Mutational analysis of a minibinder against a flavodoxin-like domain-containing protein

The target is a flavodoxin-like domain-containing protein from Candidatus Bathyarchaeota archaeon.

Target sequence: MQYAKCGGYLVSKTLVAFASKGGASKEAAKIIADELKSKHCLEVDVVDLRKDKKKLSNIDQYNYVVVGSGVRSGKVYDEALDFLKKDFANKKLAFFVCSGDAGDPEKYEEARTKYVNNVLANYPNLTTVDTEAFGGRQKMLGRTVFDNFNPTKISGWAENLGNKLLV

Starting binder sequence: MSKELRKEIIEIFKKYLKENKGKVKSDEDIDEMLVDVAAELAERNGISKSEAAELFAEVIEDDPDFKGFMAEIIEFIKKAFEKN

Computed backbone of the complex, before any changes:
């Protein structure tokens, strides 16, 4: 299959799978997917792990997988944690989290440790090509009460990630 | 355990609804009041404001009476705008 924008070559298939309730990691997943499609000529499927479980019974078709999650009650969503139990041995894997604490420069390292490093430590057989923690949005009664979501940081990370995936 | 936290959240929210009676003139005022609720919840529980907002959403969304609580908040907001 060929894409005119990408010079007509076959491209590797990428999955961006996310778990979101407040919308921040959903939006982050869309930014990452758009960057990988437009600047790296990748074919990208975006899947909501909380809503579309049936679409992910088999991930063999994907060479590259990006897993993302928001945080609720100080924890990465179970849907993302369950998905990380799959076999990624023949795939390139990246992981990201969206959390309001990760968007605060004074709390970034703590948030990174808590939501990325400590989480991945529970999966000793996983190897990732990259990880990151982004800011988030939190809503109360449909109104945004905290917003340190940074689209520029996300798109920049995705551009670098695309370079790492294609090596 | 969520019952005790739900009671605390409702108590804090009612406090700020009372303090802001007649003062809410815009959506921004509503947003500022909600941020104040999150800040007080955070202070009382020794957690960050981001964590408090997450906790509020979890407790309120899991509350069997969530619709009733939302209706009270929506009615307060409507009255605040009508008086201003």
């Amino acid at each position: 299959m060929q894409y005119a924008k990408c010079g007509g070559y076959l491209v590797s298939k990428t999955l961006v799978a996310f778990a979101s309730k407040g919308g921040a990691s959903k939006e982050a997943a869309k930014i990452i997917a758009d960057e990988l499609k437009s600047k790296h000529c990748l074919e990208v499927d975006v899947v909501d792990l909380r809503k579309d479980k049936k679409k992910l019974s088999n991930i063999d078709q994907y060479n590259y997988v990006v897993v993302g999650s928001g945080v609720r009650s100080g924890k990465v969503y179970d849907e993302a944690l369950d998905f990380l139990k799959k076999d990624f041995a023949n795939k390139k894997l990246a992981f990201f989290v969206c959390s309001g604490d990760a968007g605060d420069p004074e709390k970034y390292e703590e948030a990174r440790t808590k939501y990325v490093n400590n989480v991945l430590a529970n999966y000793p057989n996983l190897t990732t090509v990259d990880t990151e923690a982004f800011g988030g949005r939190q809503k109360m009664l449909g109104r945004t009460v905290f917003d340190n979501f940074n689209p520029t940081k996300i798109s920049g990370w995705a551009e670098n990630l695309g370079n790492k995936l294609l090596v | 355990m969520s019952k005790e936290l739900r009671k605390e959240i409702i108590e804090i929210f009612k406090k700020y609804l009372k303090e802001n009676k007649g003062k809410v003139k815009s959506d921004e005022d509503i947003d500022e009041m909600l941020v104040d609720v999150a800040a007080e919840l955070a202070e009382r529980n020794g957690i960050s404001k981001s964590e408090a907002a997450e906790l509020f959403a979890e407790v309120i969304e899991d509350d069997p009476d969530f619709k009733g609580f939302m209706a009270e908040i929506i009615e307060f907001i409507k009255k605040a705008f009508e008086k201003n």

All structures and binding outcomes described here are computed predictions rather than measurements.

(1) In the Glu54Tyr mutant, predicted binding is weaker than in the starting design, which remains the template. Glu54, on binder helix 3, rests against target Val71 and Gln138, whereas the mutant cannot be placed reliably on the target. A bulky, uncharged ring may fit this site poorly.

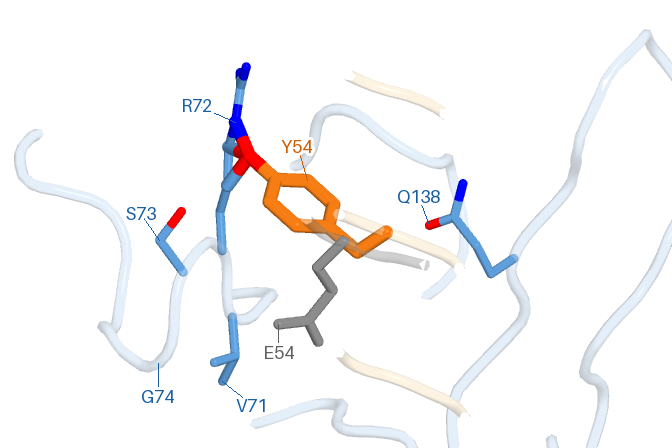
Glu54Tyr, with the old side chain in gray, the new one in orange, and target Val71, Arg72, Ser73, Gly74 and Gln138 in blue. The close-ups each come from a single predicted structure, whose polar contacts are dashed; only those that persist from model to model count as bonds in the text.

(2) Modelling indicates that Ser50Ala weakens the interface. Ser50, on binder helix 3, lies against target Gly100, and with alanine no dependable binding mode emerges. The lost hydroxyl may matter in these polar surroundings, although the serine shows no hydrogen bond to the target. The template is unchanged.

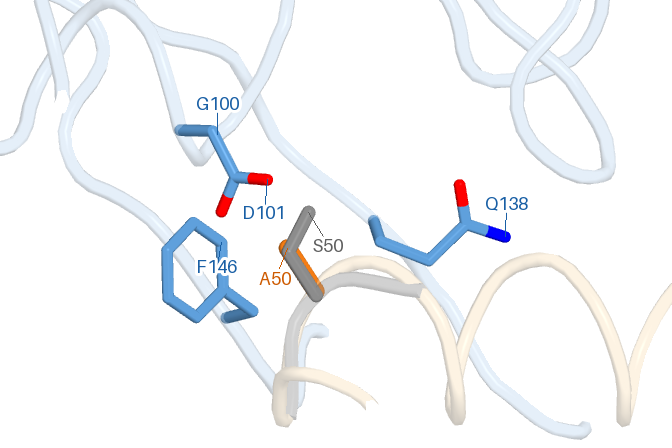
Ser50Ala beside target Gly100, Asp101, Gln138 and Phe146.

(3) With Val35Arg, the binder is expected to bind far more avidly. Valine on binder helix 2 contacts only target Val145; arginine keeps that contact, reaches target Phe146 and hydrogen bonds to the Val145 backbone. Its long stem and polar tip probably let it combine packing with hydrogen bonding along this strand. Binder Ala38 also gains contact with target Met140, while binder Glu54 loses target Gln138. This mutant becomes the template.

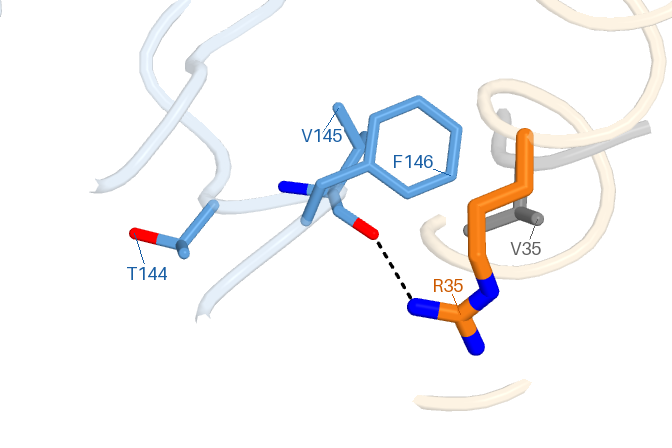
Val35Arg beside target Thr144, Val145 and Phe146.

(4) Once Phe56Met is introduced, the modelled binder holds the target more loosely. The ring on binder helix 3 spans target Met140 and Leu141, but methionine retains only Met140. Despite new contacts from binder Ser50 and Ala57, binder Phe13 loses target Leu141, and binder Arg35 loses its hydrogen bond and target Phe146. The cost may lie in this wider rearrangement, and the mutation is dropped.

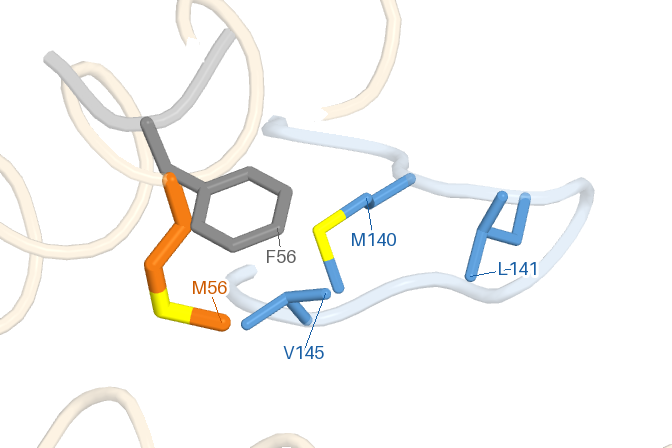
Phe56Met with target Met140, Leu141 and Val145.

(5) According to the prediction, Leu55Tyr appears to compromise binding. Leucine on binder helix 3 only grazes target Ser73, whereas tyrosine settles against it. Other contacts form too, but binder Arg35 loses its hydrogen bond and target Phe146, and binder Ala38 leaves target Met140. These helix 2 losses plausibly outweigh the gains, and Leu55 is retained.

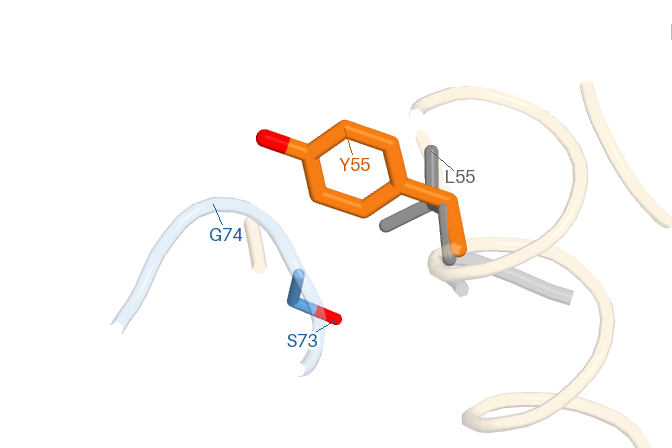
Leu55Tyr near target Ser73 and Gly74.

(6) In the Glu54Asp mutant, the computed association is stronger than in the template. Glutamate leans on target Val71, while the shorter aspartate only skims target Val71, Arg72, Ser73 and Gln138. The contacts do not explain the gain, though a compact acidic group may be easier to accommodate. Asp54 joins Arg35 in the template.

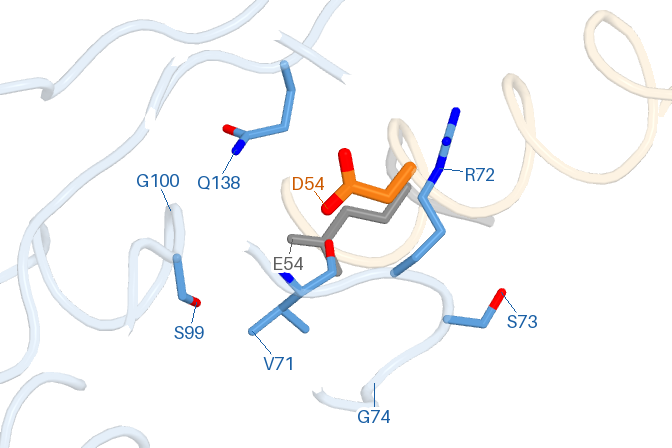
Glu54Asp among target Val71, Arg72, Ser73, Gly100 and Gln138.

(7) The model suggests that Phe13Tyr leaves the interface essentially intact. Either ring, projecting from binder helix 1, meets target Leu141, so the added hydroxyl seems to contribute little. The template keeps Phe13.

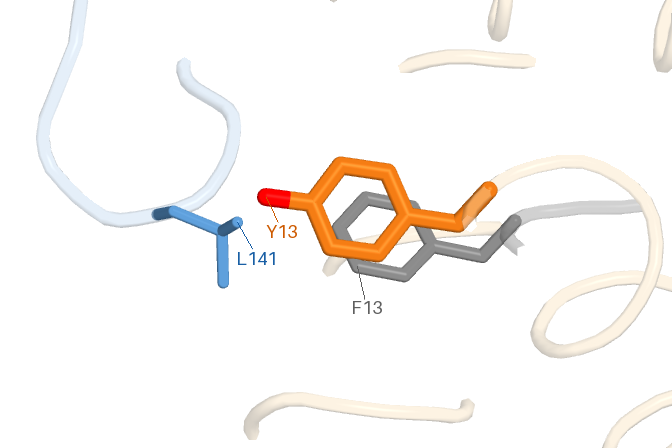
Phe13Tyr beside target Leu141.

(8) With Phe69Tyr, the binder is predicted to bind much as before. Phe69, on binder helix 4, only brushes target Leu141, and tyrosine makes no lasting contact, which suggests a peripheral position. Packing against target Arg72 passes from binder Glu58 to Asp54, and binder Phe66 loses target Leu141. The mutation is not carried forward.

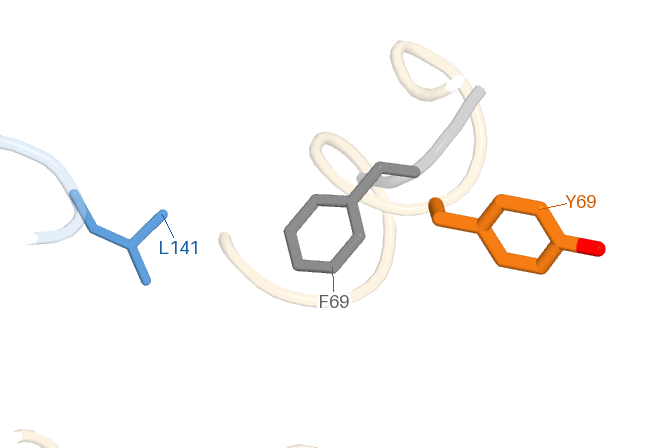
Phe69Tyr shown with target Leu141.

(9) Once Ala53Leu is made, the binder is expected to attach far more loosely. Ala53, on binder helix 3, nestles among target Gln138, Met140 and Phe146, and the leucine mutant yields no credible complex. The space probably admits a methyl group but not a large branched chain, and alanine stays.

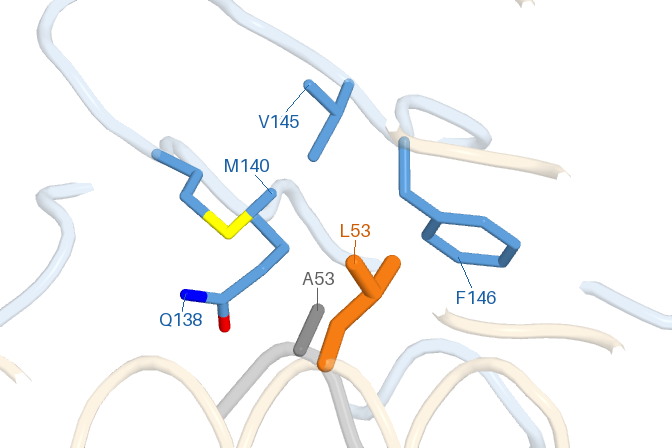
Ala53Leu among target Gln138, Met140, Val145 and Phe146.

(10) As computed, Ala57Ile/Glu58Tyr appears to compromise binding severely. On binder helix 3, Ala57 scarcely reaches target Arg72 and Lys139, whereas isoleucine presses on target Gln138, Lys139 and Met140. Tyrosine, however, gives up the glutamate's contact with target Arg72 and its hydrogen bond to target Ser73. Binder Arg35 also loses its hydrogen bond, and binder Val37 and Ala38 leave target Met140. Crowding or lost polar pairing could be responsible, as neither mutation is tested alone. Both are discarded.

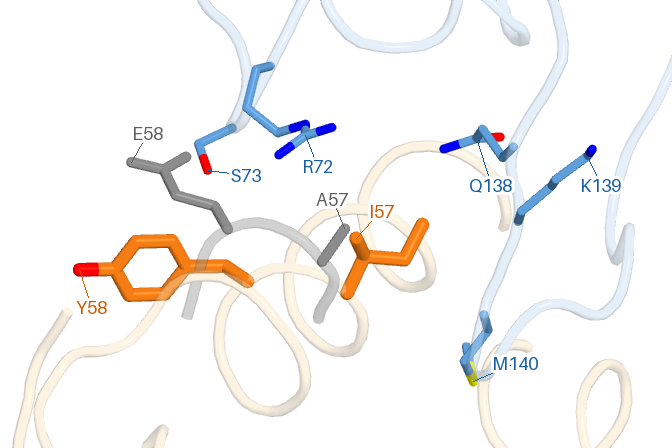
Ala57Ile/Glu58Tyr with target Arg72, Ser73, Gln138, Lys139 and Met140.

(11) In the Lys49Phe mutant, modelled binding is far weaker than in the template. Lysine on binder helix 3 lies along target Phe146, and phenylalanine additionally reaches target Val145. Although binder Asp54 gains contacts, binder Arg35 and Ala38 both lose Phe146, and binder Ser50 loses target Gly100. The rigid ring may displace its neighbours where the flexible lysine leaves them room. Lys49 is kept.

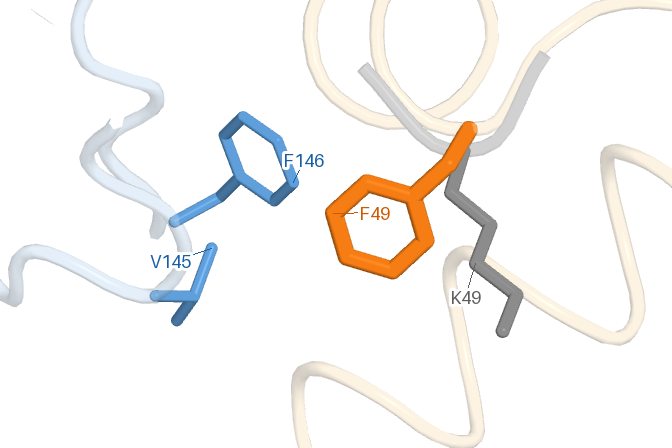
Lys49Phe beside target Val145 and Phe146.

(12) Modelling indicates that Asp54Gly weakens the interface. Of the aspartate's light contacts, glycine keeps only that with target Gln138, which binder Ala53 no longer packs against. Glycine may loosen binder helix 3 as well as removing a charge near target Arg72. The template retains aspartate.

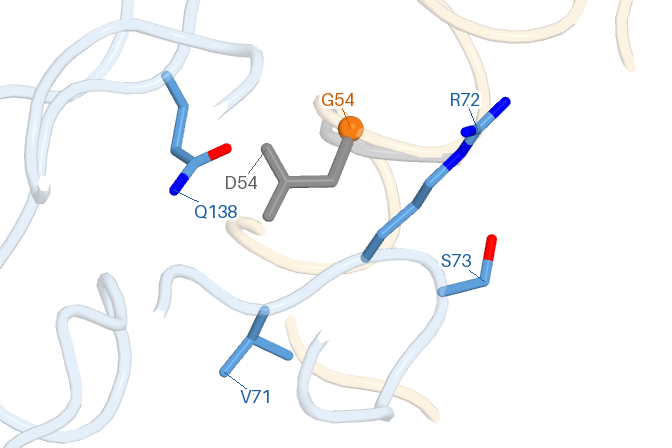
Asp54Gly near target Val71, Arg72, Ser73 and Gln138.

(13) With Arg35Leu/Phe66Leu, the binder is predicted to bind far less avidly. Leucine's side chain cannot reproduce the arginine's hydrogen bond to target Val145, and the second mutation removes a binder loop ring that rests on target Leu141. The mutant's placement is uncertain, and the two effects cannot be separated. Neither mutation is retained.

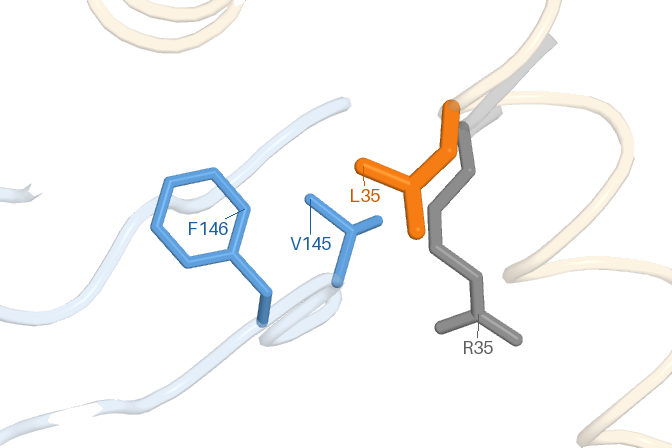
Arg35Leu with target Val145 and Phe146.

(14) Once Leu34Gln/Ala57Arg is introduced, the computed hold on the target is much looser. Leu34, on binder helix 2, contacts target Met140, Arg143 and Val145, while binder Ala57 sits near target Arg72 and Lys139. No trustworthy arrangement is found for the mutant. Glutamine may spoil hydrophobic packing, or arginine may bring bulk and charge repulsion to a basic patch. The template stands.

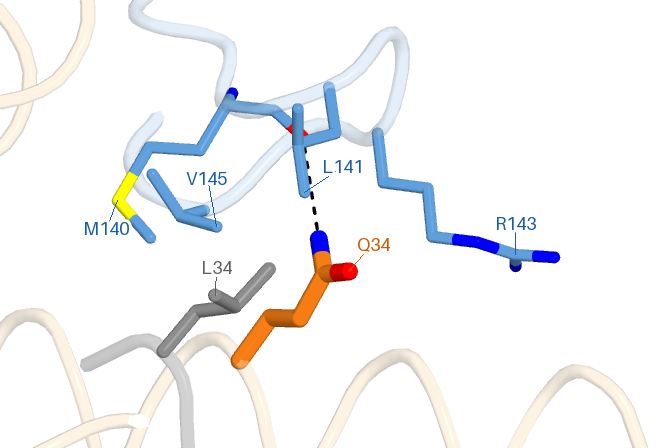
Leu34Gln among target Met140, Leu141, Arg143 and Val145.

(15) According to the prediction, Asp27Glu/Ser50Tyr appears to boost binding. Glu27, on binder helix 2, preserves the aspartate's packing and salt bridge with target Arg143. Where binder Ser50 meets target Gly100 and Gln138, tyrosine also covers target Asp101, Asp104 and Phe146 and hydrogen bonds to Asp104. Binder Ile30 and Phe66 lose target Arg143 and Leu141, respectively. The broader footprint offers a possible explanation, but neither mutation can be credited alone. Both enter the template.

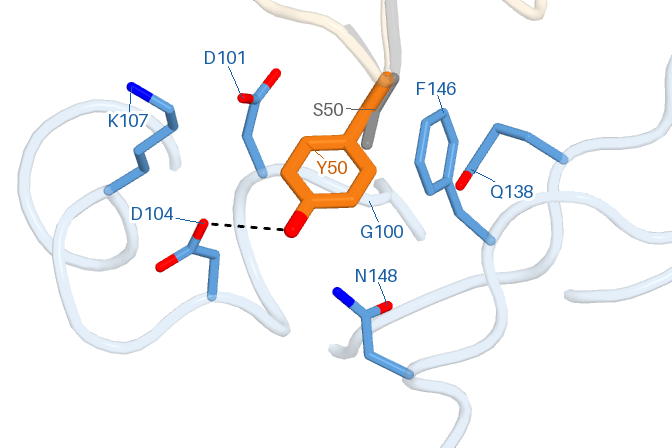
Ser50Tyr with target Gly100, Asp101, Asp104, Gln138 and Phe146.

(16) On this template, the model suggests that Phe56Met leaves binding about the same. Methionine again keeps target Met140 and loses Leu141, while binder Phe13 again loses Leu141 and binder Arg35 its hydrogen bond. This time binder Ile60 gains contact with both Met140 and Leu141, which may compensate. The cost of removing the ring thus seems to depend on the surrounding sequence. Phe56 is retained.

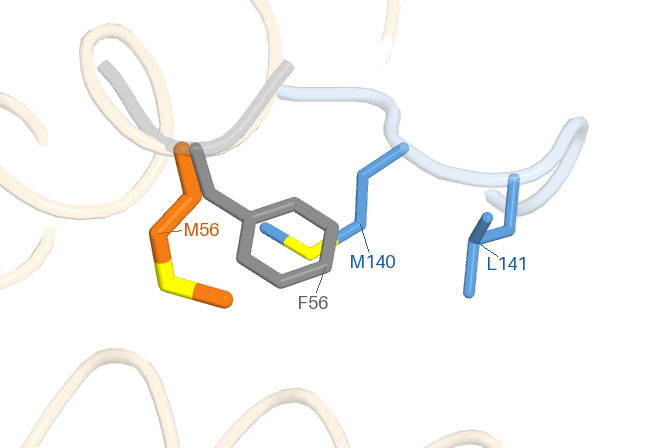
Phe56Met beside target Met140 and Leu141.

The best design overall is Asp27Glu/Val35Arg/Ser50Tyr/Glu54Asp, which has a confidently modelled interface and is predicted to bind far better than the starting design.

Final binder sequence: MSKELRKEIIEIFKKYLKENKGKVKSEEDIDEMLRDVAAELAERNGISKYEAADLFAEVIEDDPDFKGFMAEIIEFIKKAFEKN

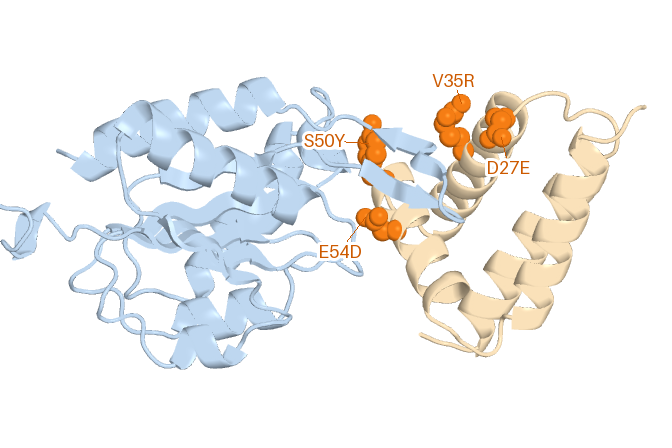
The final complex, with the target in pale blue, the binder in pale orange and the side chains that differ from the start as orange spheres.

The predictions favor a binder that surrounds target Met140 and Leu141 with hydrophobic side chains, here including binder Phe13, Leu34, Val37, Phe56, Met70 and Ile73. Beside target Val145 and Phe146, they favor long, flexible residues: arginine at binder position 35, the source of the largest predicted gain, and lysine at 49. They also prefer alanine at 53, aspartate at 54, and tyrosine at 50 together with glutamate at 27. Acidic residues complete the modelled interface, with binder Glu27 and Asp31 pairing with target Arg143, and binder Glu51, Glu58 and Asp62 with target Lys114, Arg72 and Lys21, respectively.

The predictions disfavor leucine at binder position 53, aromatic rings at 49, 54 or 55, alanine at 50 and glycine at 54. Larger residues at 57 and replacements of binder Leu34, Arg35, Glu58 or Phe66 also fare poorly, although only as paired mutations. Added bulk appears unhelpful when its new contacts come at the expense of helix 2 packing against target Met140 and Phe146.